The target is dihydroneopterin aldolase from Azospirillaceae.

Target sequence: MNDQNLRILIKQVAVDLPLGVPPAATPCLFSLTLETDITGPFLGDTDDLHITIDYSRIVRHILQVLPGQGPFADAATVAEAVLVYVTAFDERITGQHLWMQAGHLELERNWRRGT

Starting nanobody, numbered sequentially along the chain: QVQLQESGGGLVMTGGSLRLSCAVSGRISSDSPMAWFRQAPGKEREFVSGMQGGGMIEYSADSVKDRFTISRDKTKNTVYLQMNSLKPEDTAVYYCAAAARPTDRLLVYPREYDYWGQGTQVTVSS

Backbone model:
């Protein structure tokens, strides 16, 4: 009865992205909250990668891959690209909250695996 | 060489708040995983909340996710656990733990941590 789902927060990932028309390098900041169905007593099993999420790949995607997918017309287009990537990243992610800042603009997006 | 000392525990009423502190002495990488665990009477030590990547990554058990917040003050070499909306079920000895080396894995098992504090008692009364 001590099984608990794991919630993961990835905070303040900063990257310049080519945004707008015409495109300009724009400082962007991302925070992600991942709800997961990863469960267990967190007491016994060790060193098994399929127990956790490889968050470093998500961070590297935002830092190293996302800029090359530009230029982006606006912040909403960037947010959609991140949501699509994270949604497909691991089936154990059951919900996602994205907070994003692009220049002075803030936006949020929520996703939850369908019922 | 690395020593952890918890403080801030005590008796609190249901619905109350406490902030636990973990003072770190000695040298440990700012990127090394740090976490809070707890052990209630008659139960095994369980994961509560952790941080990695110099504070970029925080993760927590579902039972505490909207009530407890882990944080770090790098200038004071101190890790905190802010506990809000406390329930009798949160009654336990709370332990601070640290791993010696950075990792890309989320460390949620007690044996994955190299350094441990003595623990601080939190008691939540009705």
């Amino acid at each position: 009865m001590n099984d608990q789902n794991l919630r993961i927060l990835i905070k303040q990932v900063a990257v310049d992205l080519p945004l707008g028309v015409p495109p300009a390098a724009t400082p962007c900041l991302f925070s992600l909250t991942l709800e997961t169905d990863i469960t267990g007593p967190f007491l016994g099993d060790t060193d098994d990668l399929h127990i956790t999420i490889d968050y470093s790949r998500i961070v590297r995607h935002i830092l190293q891959v996302l800029p090359g997918q530009g230029p982006f017309a606006d912040a909403a287009t960037v947010a959609e690209a991140v949501l699509v990537y994270v949604t497909a990243f691991d089936e154990r992610i059951t919900g996602q909250h994205l907070w994003m800042q692009a220049g002075h603009l803030e936006l949020e997006r929520n996703w939850r695996r369908g019922t | 060489q690395v020593q952890l000392q918890e403080s801030g525990g005590g008796l609190v009423m249901t619905g109350g708040s406490l902030r636990l502190s973990c003072a770190v002495s000695g040298r440990i990488s700012s990127d090394s995983p740090m976490a809070w665990f707890r052990q209630a009477p008659g139960k095994e030590r369980e994961f509560v909340s952790g941080m990695q990547g110099g504070g970029m990554i925080e993760y927590s058990a579902d039972s505490v996710k909207d009530r407890f917040t882990i944080s770090r003050d790098k200038t004071k070499n101190t890790v905190y656990l802010q506990m809000n909306s406390l329930k009798p079920e949160d009654t336990a000895v709370y332990y601070c733990a640290a791993a010696a080396r950075p990792t890309d894995r989320l460390l949620v098992y007690p044996r994955e941590y190299d350094y441990w504090g003595q623990g601080t008692q939190v008691t939540v009364s009705s």

All structures and outcomes here come from computational prediction, and none was measured in an assay.

## Design 1

E58F/R111S was predicted to weaken binding relative to the starting nanobody, which remained the running best. In CDR2, phenylalanine kept the backbone hydrogen bond to target L9 and the packing on L9 and K11, but gave up the salt bridge to K11. In CDR3, position 111 only grazed the target before and after. Either substitution could have been responsible.

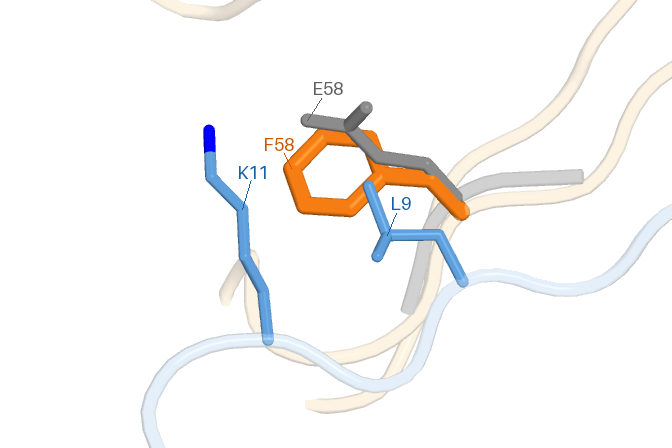
E58F beside target L9 and K11, with the old side chain gray, the new one orange and target residues blue. In every panel, a dashed line is a polar contact in that particular model; only those that persist from model to model count as bonds in the text.

## Design 2

With L106I/R111E, predicted affinity was essentially unchanged, and neither substitution was kept. Like leucine, the CDR3 isoleucine packed on target I8 and Y55, while packing on T52 gave way to a backbone hydrogen bond. Binder E111 made no stable contact. This hydrophobic patch seemed to accept either aliphatic isomer.

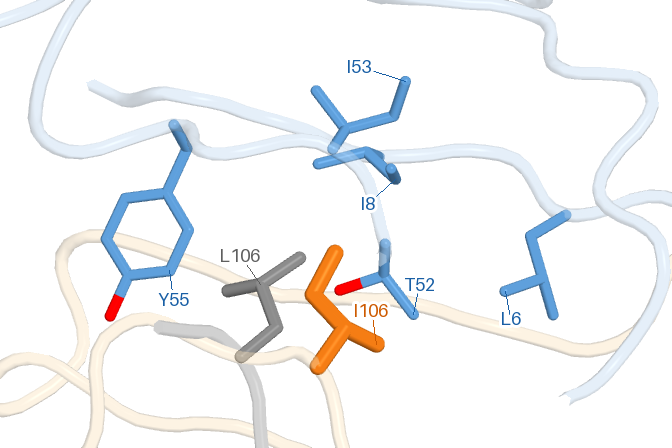
L106I among target L6, I8, T52, I53 and Y55.

## Design 3

Predicted affinity decreased with E58D/D104G/E112D. The shorter D58 retained the salt bridge to target K11 but no longer packed on L9 or K11. Binder G104 traded packing on target S56 for a backbone hydrogen bond with Y55, and position 112 stayed out of contact. Lost packing may explain the decline.

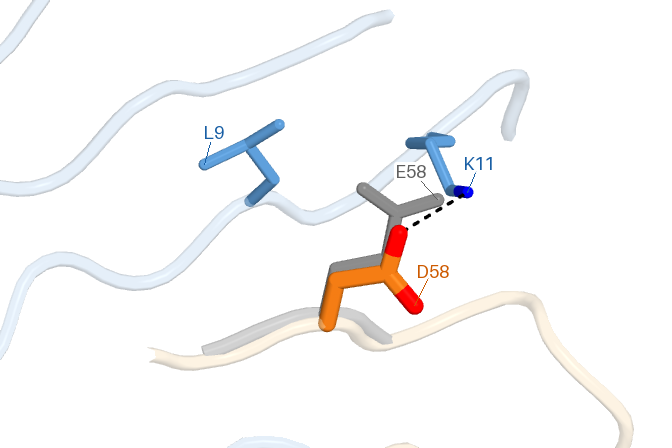
E58D next to target L9 and K11.

## Design 4

Y59M/D104Q/E112T was predicted to weaken binding. In CDR2, methionine packed on target I8 and Y55, where tyrosine had covered L6 and I8. Binder Q104 left target S56 and only brushed D54, while T112 made no stable contact. Binder T103 also lost its backbone hydrogen bond to target Y55, so several losses could have contributed.

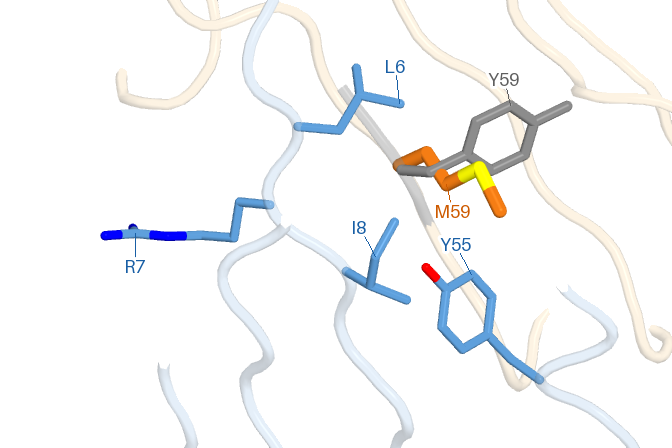
Y59M with target L6, R7, I8 and Y55.

## Design 5

G55W/I57Y/Y109R caused a large decrease in predicted affinity. No reliable binding arrangement emerged, so the new contacts could not be read. Previously, binder G55 had skimmed target K11, I57 had packed on I10 and Y55, and Y109 on F42 and T46. Added bulk in CDR2 or a charge beside target F42 might have disrupted the fit.

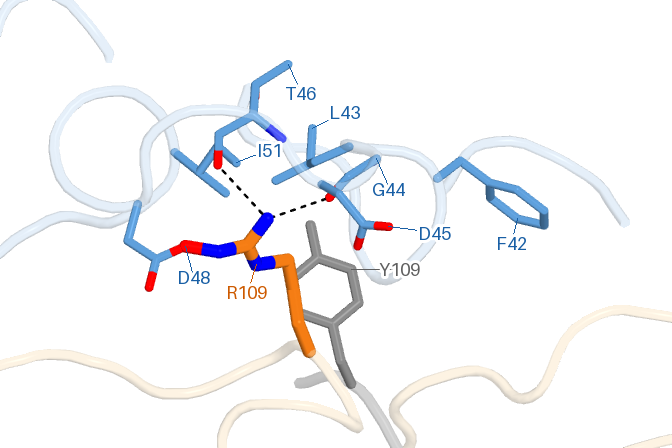
Y109R and the target region around F42, L43, T46 and D48.

## Design 6

E58Q/P110I left predicted affinity about level and was not kept. Glutamine preserved the backbone hydrogen bond to target L9 and the packing on L9 and K11, without the salt bridge. Binder I110 lost proline's faint contact with target F42. Alongside designs 1 and 3, this suggested that a polar side chain of glutamate's length mattered more at 58 than charge.

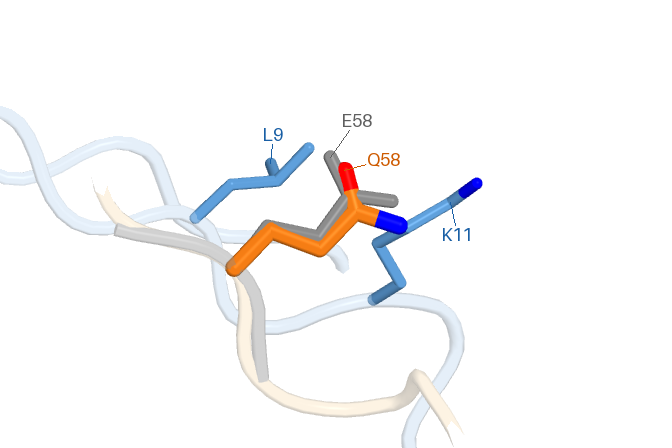
E58Q against target L9 and K11.

## Design 7

For L106H/V108L, the prediction was weaker binding. Both CDR3 residues reached further, with H106 adding target I53 to I8, T52 and Y55, and L108 adding L6 to F42. However, binder M56 left target V59, and T103 lost its backbone hydrogen bond to Y55. A polar ring may have suited this hydrophobic patch poorly.

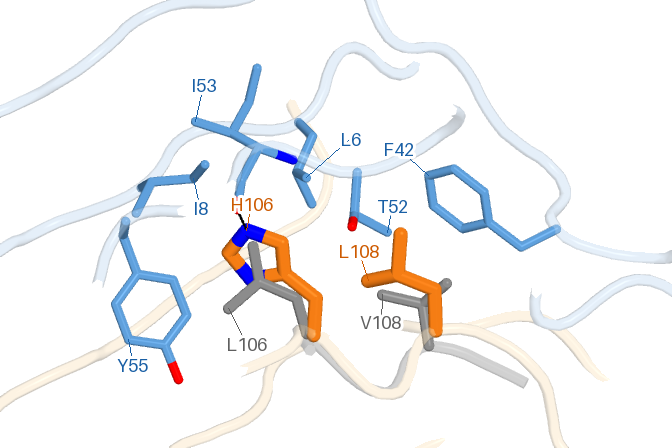
L106H and V108L near target L6, I8, F42, I53 and Y55.

## Design 8

Y59K/Y109I/R111I was predicted to weaken binding greatly, and no dependable model of the complex resulted. It removed the tyrosine on target L6 and I8, the tyrosine on F42 and T46, and a peripheral arginine. Lysine would be a poor partner for L6 and I8, although its effect was not isolated.

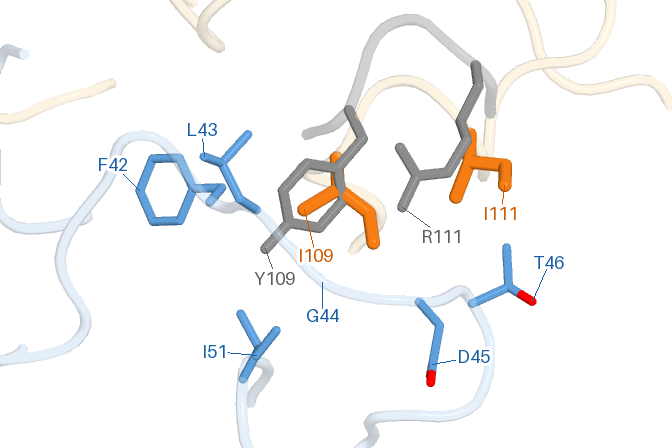
Y109I and R111I with target F42, G44, D45 and T46.

## Design 9

I57Y/P110E lowered predicted affinity. Tyrosine still packed on target I10 but exchanged Y55 for V59, and binder T103 lost its backbone hydrogen bond to target Y55. Binder E110 had no lasting contact. As in design 5, the ring may have been too large for the space isoleucine filled.

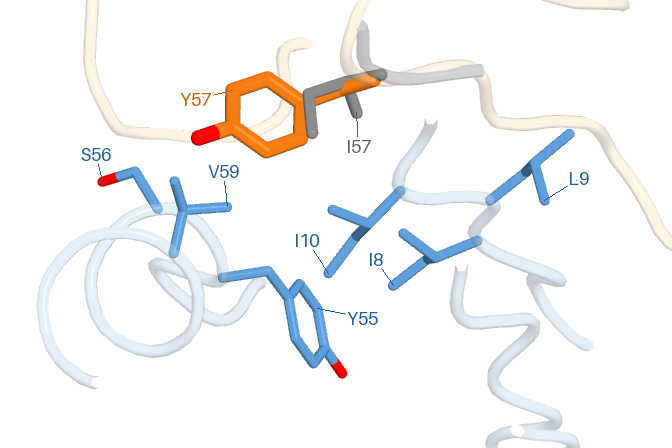
I57Y near target I10, Y55 and V59.

## Design 10

M56W/R105M was predicted to weaken binding. In CDR2, tryptophan kept the backbone hydrogen bond with target K11 and extended its packing from V59 to L63. In CDR3, methionine packed on target T52, where arginine had merely brushed L49. Apart from binder A61 leaving target Q4, the contacts offered little explanation.

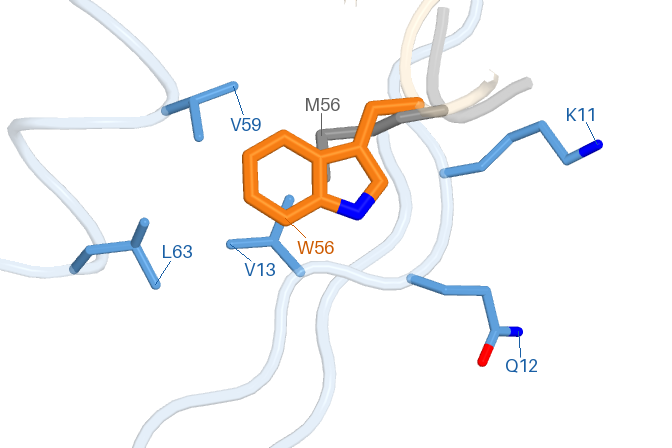
M56W alongside target K11, V59 and L63.

## Design 11

Predicted affinity increased with G53R/R105N, which replaced the starting nanobody as the running best. In CDR2, R53 packed on target Y55, where glycine had made no stable contact. Binder N105 lay lightly against target L49, T52 and Y55. Framework F47 gained packing on target L6 as binder Y59 lost it. The gain could have come from arginine's reach, asparagine's compact fit or both.

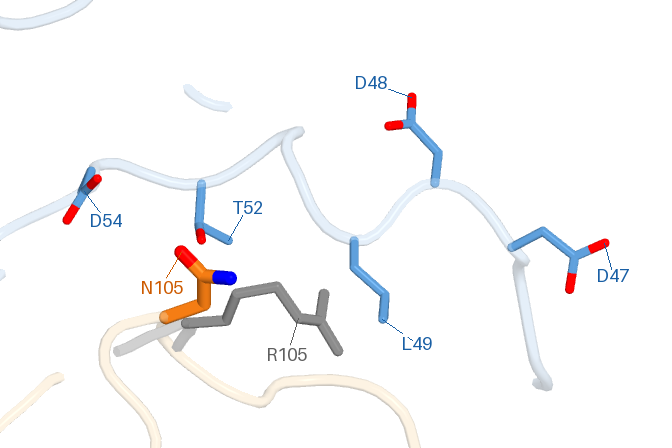
R105N with target D48, L49, T52 and D54.

## Design 12

Y59V/L107A, added to design 11, was predicted to strengthen binding and became the running best. Valine packed on target L6, whereas tyrosine had been resting on I8. Position 107 in CDR3 had no stable contact in either form. A small β-branched residue may have suited the binder strand pairing with the target here, though the contacts did not clearly explain the gain.

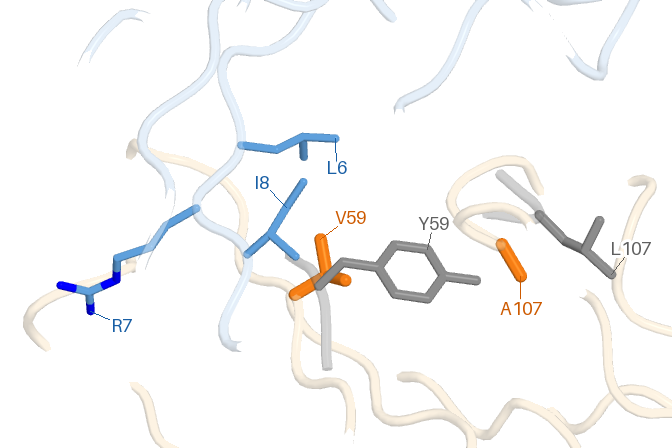
Y59V and L107A, with target L6, R7 and I8.

## Design 13

I57V/L106F decreased predicted affinity relative to design 12. The shorter V57 held target Y55 but lost I10. Binder F106 kept target I8 and Y55 and exchanged T52 for L6 and I53. The lost I10 packing, crowding by the ring or both could have been responsible.

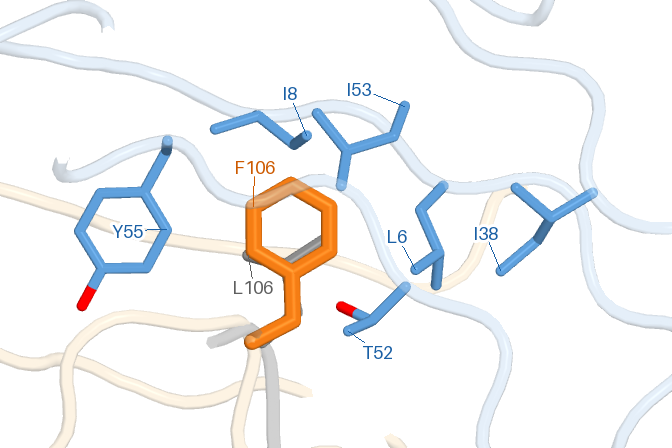
L106F amid target L6, I8, T52, I53 and Y55.

## Design 14

Weaker binding was predicted for L106Y/R111Y. Binder Y106 packed on target L6, I8 and Y55 but left T52, and Y111 replaced packing on D45 with a hydrogen bond to D48. Binder T103 lost its backbone hydrogen bond to target Y55. Every ring tried at 106 had accompanied a decline, suggesting a preference for aliphatic side chains, although none was tested alone.

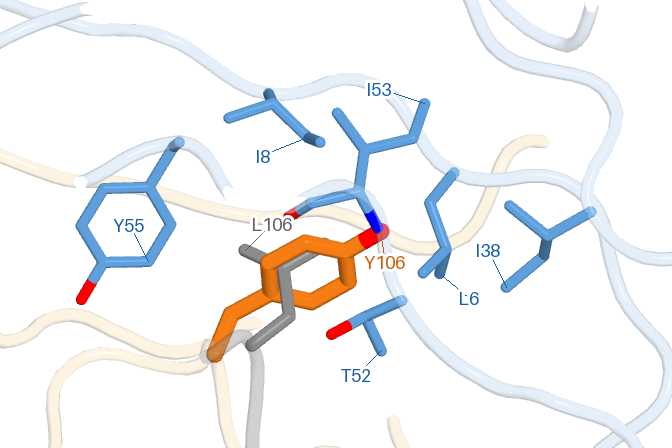
L106Y among target L6, I8, T52 and Y55.

## Design 15

G55D/Y109S/E112H was predicted to strengthen binding over design 12 and became the running best. Binder D55 gained a backbone hydrogen bond to target K11. S109 gave up tyrosine's packing on target F42 and L43 for a hydrogen bond to D48. H112 also hydrogen-bonded to D48 and packed on L49, where glutamate had made no stable contact.

Hydrogen-bond donors plausibly suited this acidic part of the target, but the credit could not be divided. In this model, binder N105 also hydrogen-bonded to target D54, Y55 and S56, and D104 formed a salt bridge with R60.

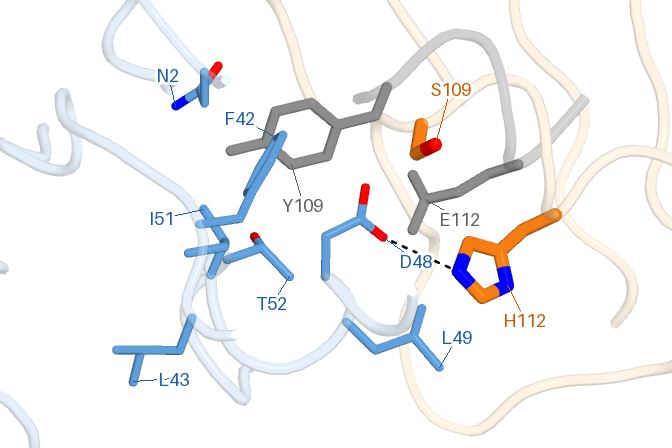
Y109S and E112H with target F42, L43, D48 and L49.

## Design 16

N105R/A107L/H112E, which restored the starting residues at these positions, decreased predicted affinity relative to design 15. Arginine formed a salt bridge with target D48 but abandoned asparagine's hydrogen bonds to D54, Y55 and S56. Binder E112 put a negative charge beside target D48, L107 made no stable contact, and D104 lost its salt bridge to R60. The lost polar network and charge repulsion probably outweighed the new ion pair.

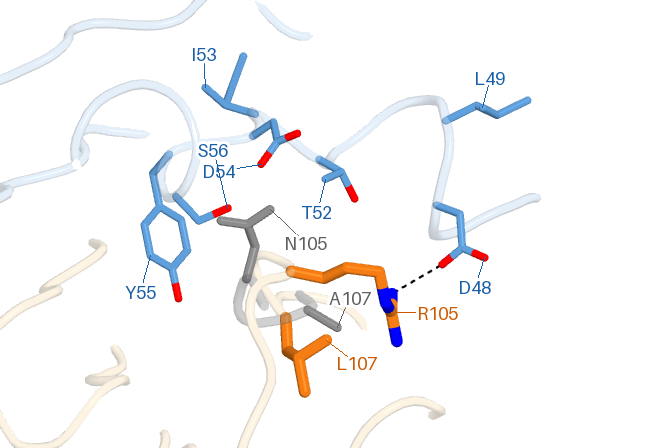
N105R and A107L near target D48, D54, Y55 and S56.

## Design 17

V108I/S109G was predicted to weaken binding and was not kept. Isoleucine packed on target L6 as valine had, but glycine lost the hydrogen bond to D48 and only grazed G44. Binder D104 also lost its salt bridge to target R60, and N105 its hydrogen bond to D54. The serine may have helped hold CDR3 in place.

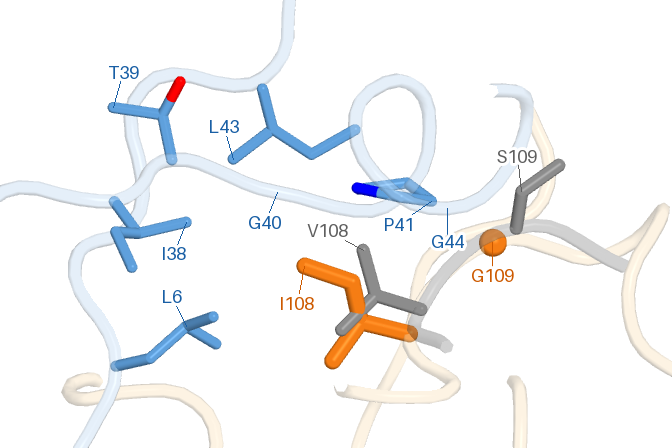
V108I and S109G beside target L6, P41, L43 and G44.

## What the predictions favor

The best overall was design 15, carrying G53R/G55D/Y59V/R105N/L107A/Y109S/E112H, with a confidently modelled interface and far higher predicted affinity than the start.

Final sequence: QVQLQESGGGLVMTGGSLRLSCAVSGRISSDSPMAWFRQAPGKEREFVSGMQRGDMIEVSADSVKDRFTISRDKTKNTVYLQMNSLKPEDTAVYYCAAAARPTDNLAVSPRHYDYWGQGTQVTVSS

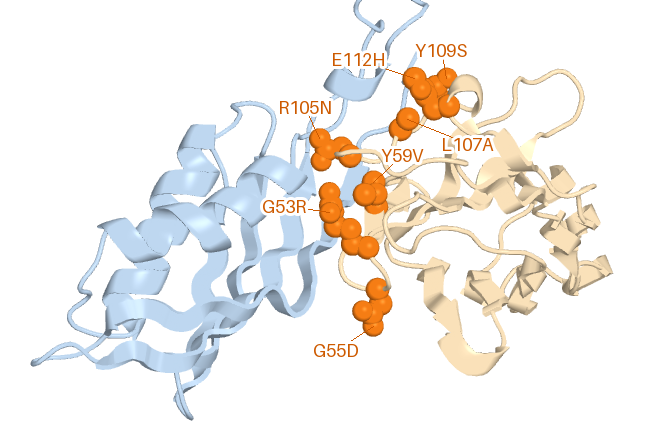
The whole final complex, with the target pale blue, the binder pale orange and side chains that differ from the start as orange spheres.

The predictions favored backbone pairing of binder M56, E58, S60 and D62 with target K11, L9, R7 and N5, supported by framework salt bridges from K65 to target E35 and D66 to R7. Along this strand, the preferred binder residues were glutamate or glutamine at 58, isoleucine at 57 against target I10 and Y55, and valine at 59 against L6 and I8. Binder F47 and V108 also covered target L6.

Elsewhere, the predictions favored polar partners: binder Q52 for target Y55, R53 for S56, N105 for D54 through S56, D104 for R60, and S109 and H112 for D48. Position 106 did best with leucine or isoleucine.

Designs fared worse in the predictions with rings at binder positions 55 through 58 or 106, shorter side chains at 57 or 58, long ones at 59, arginine, isoleucine or glycine at 109, or an acid at 112 facing target D48. Because substitutions always came in groups, these preferences remain inferences.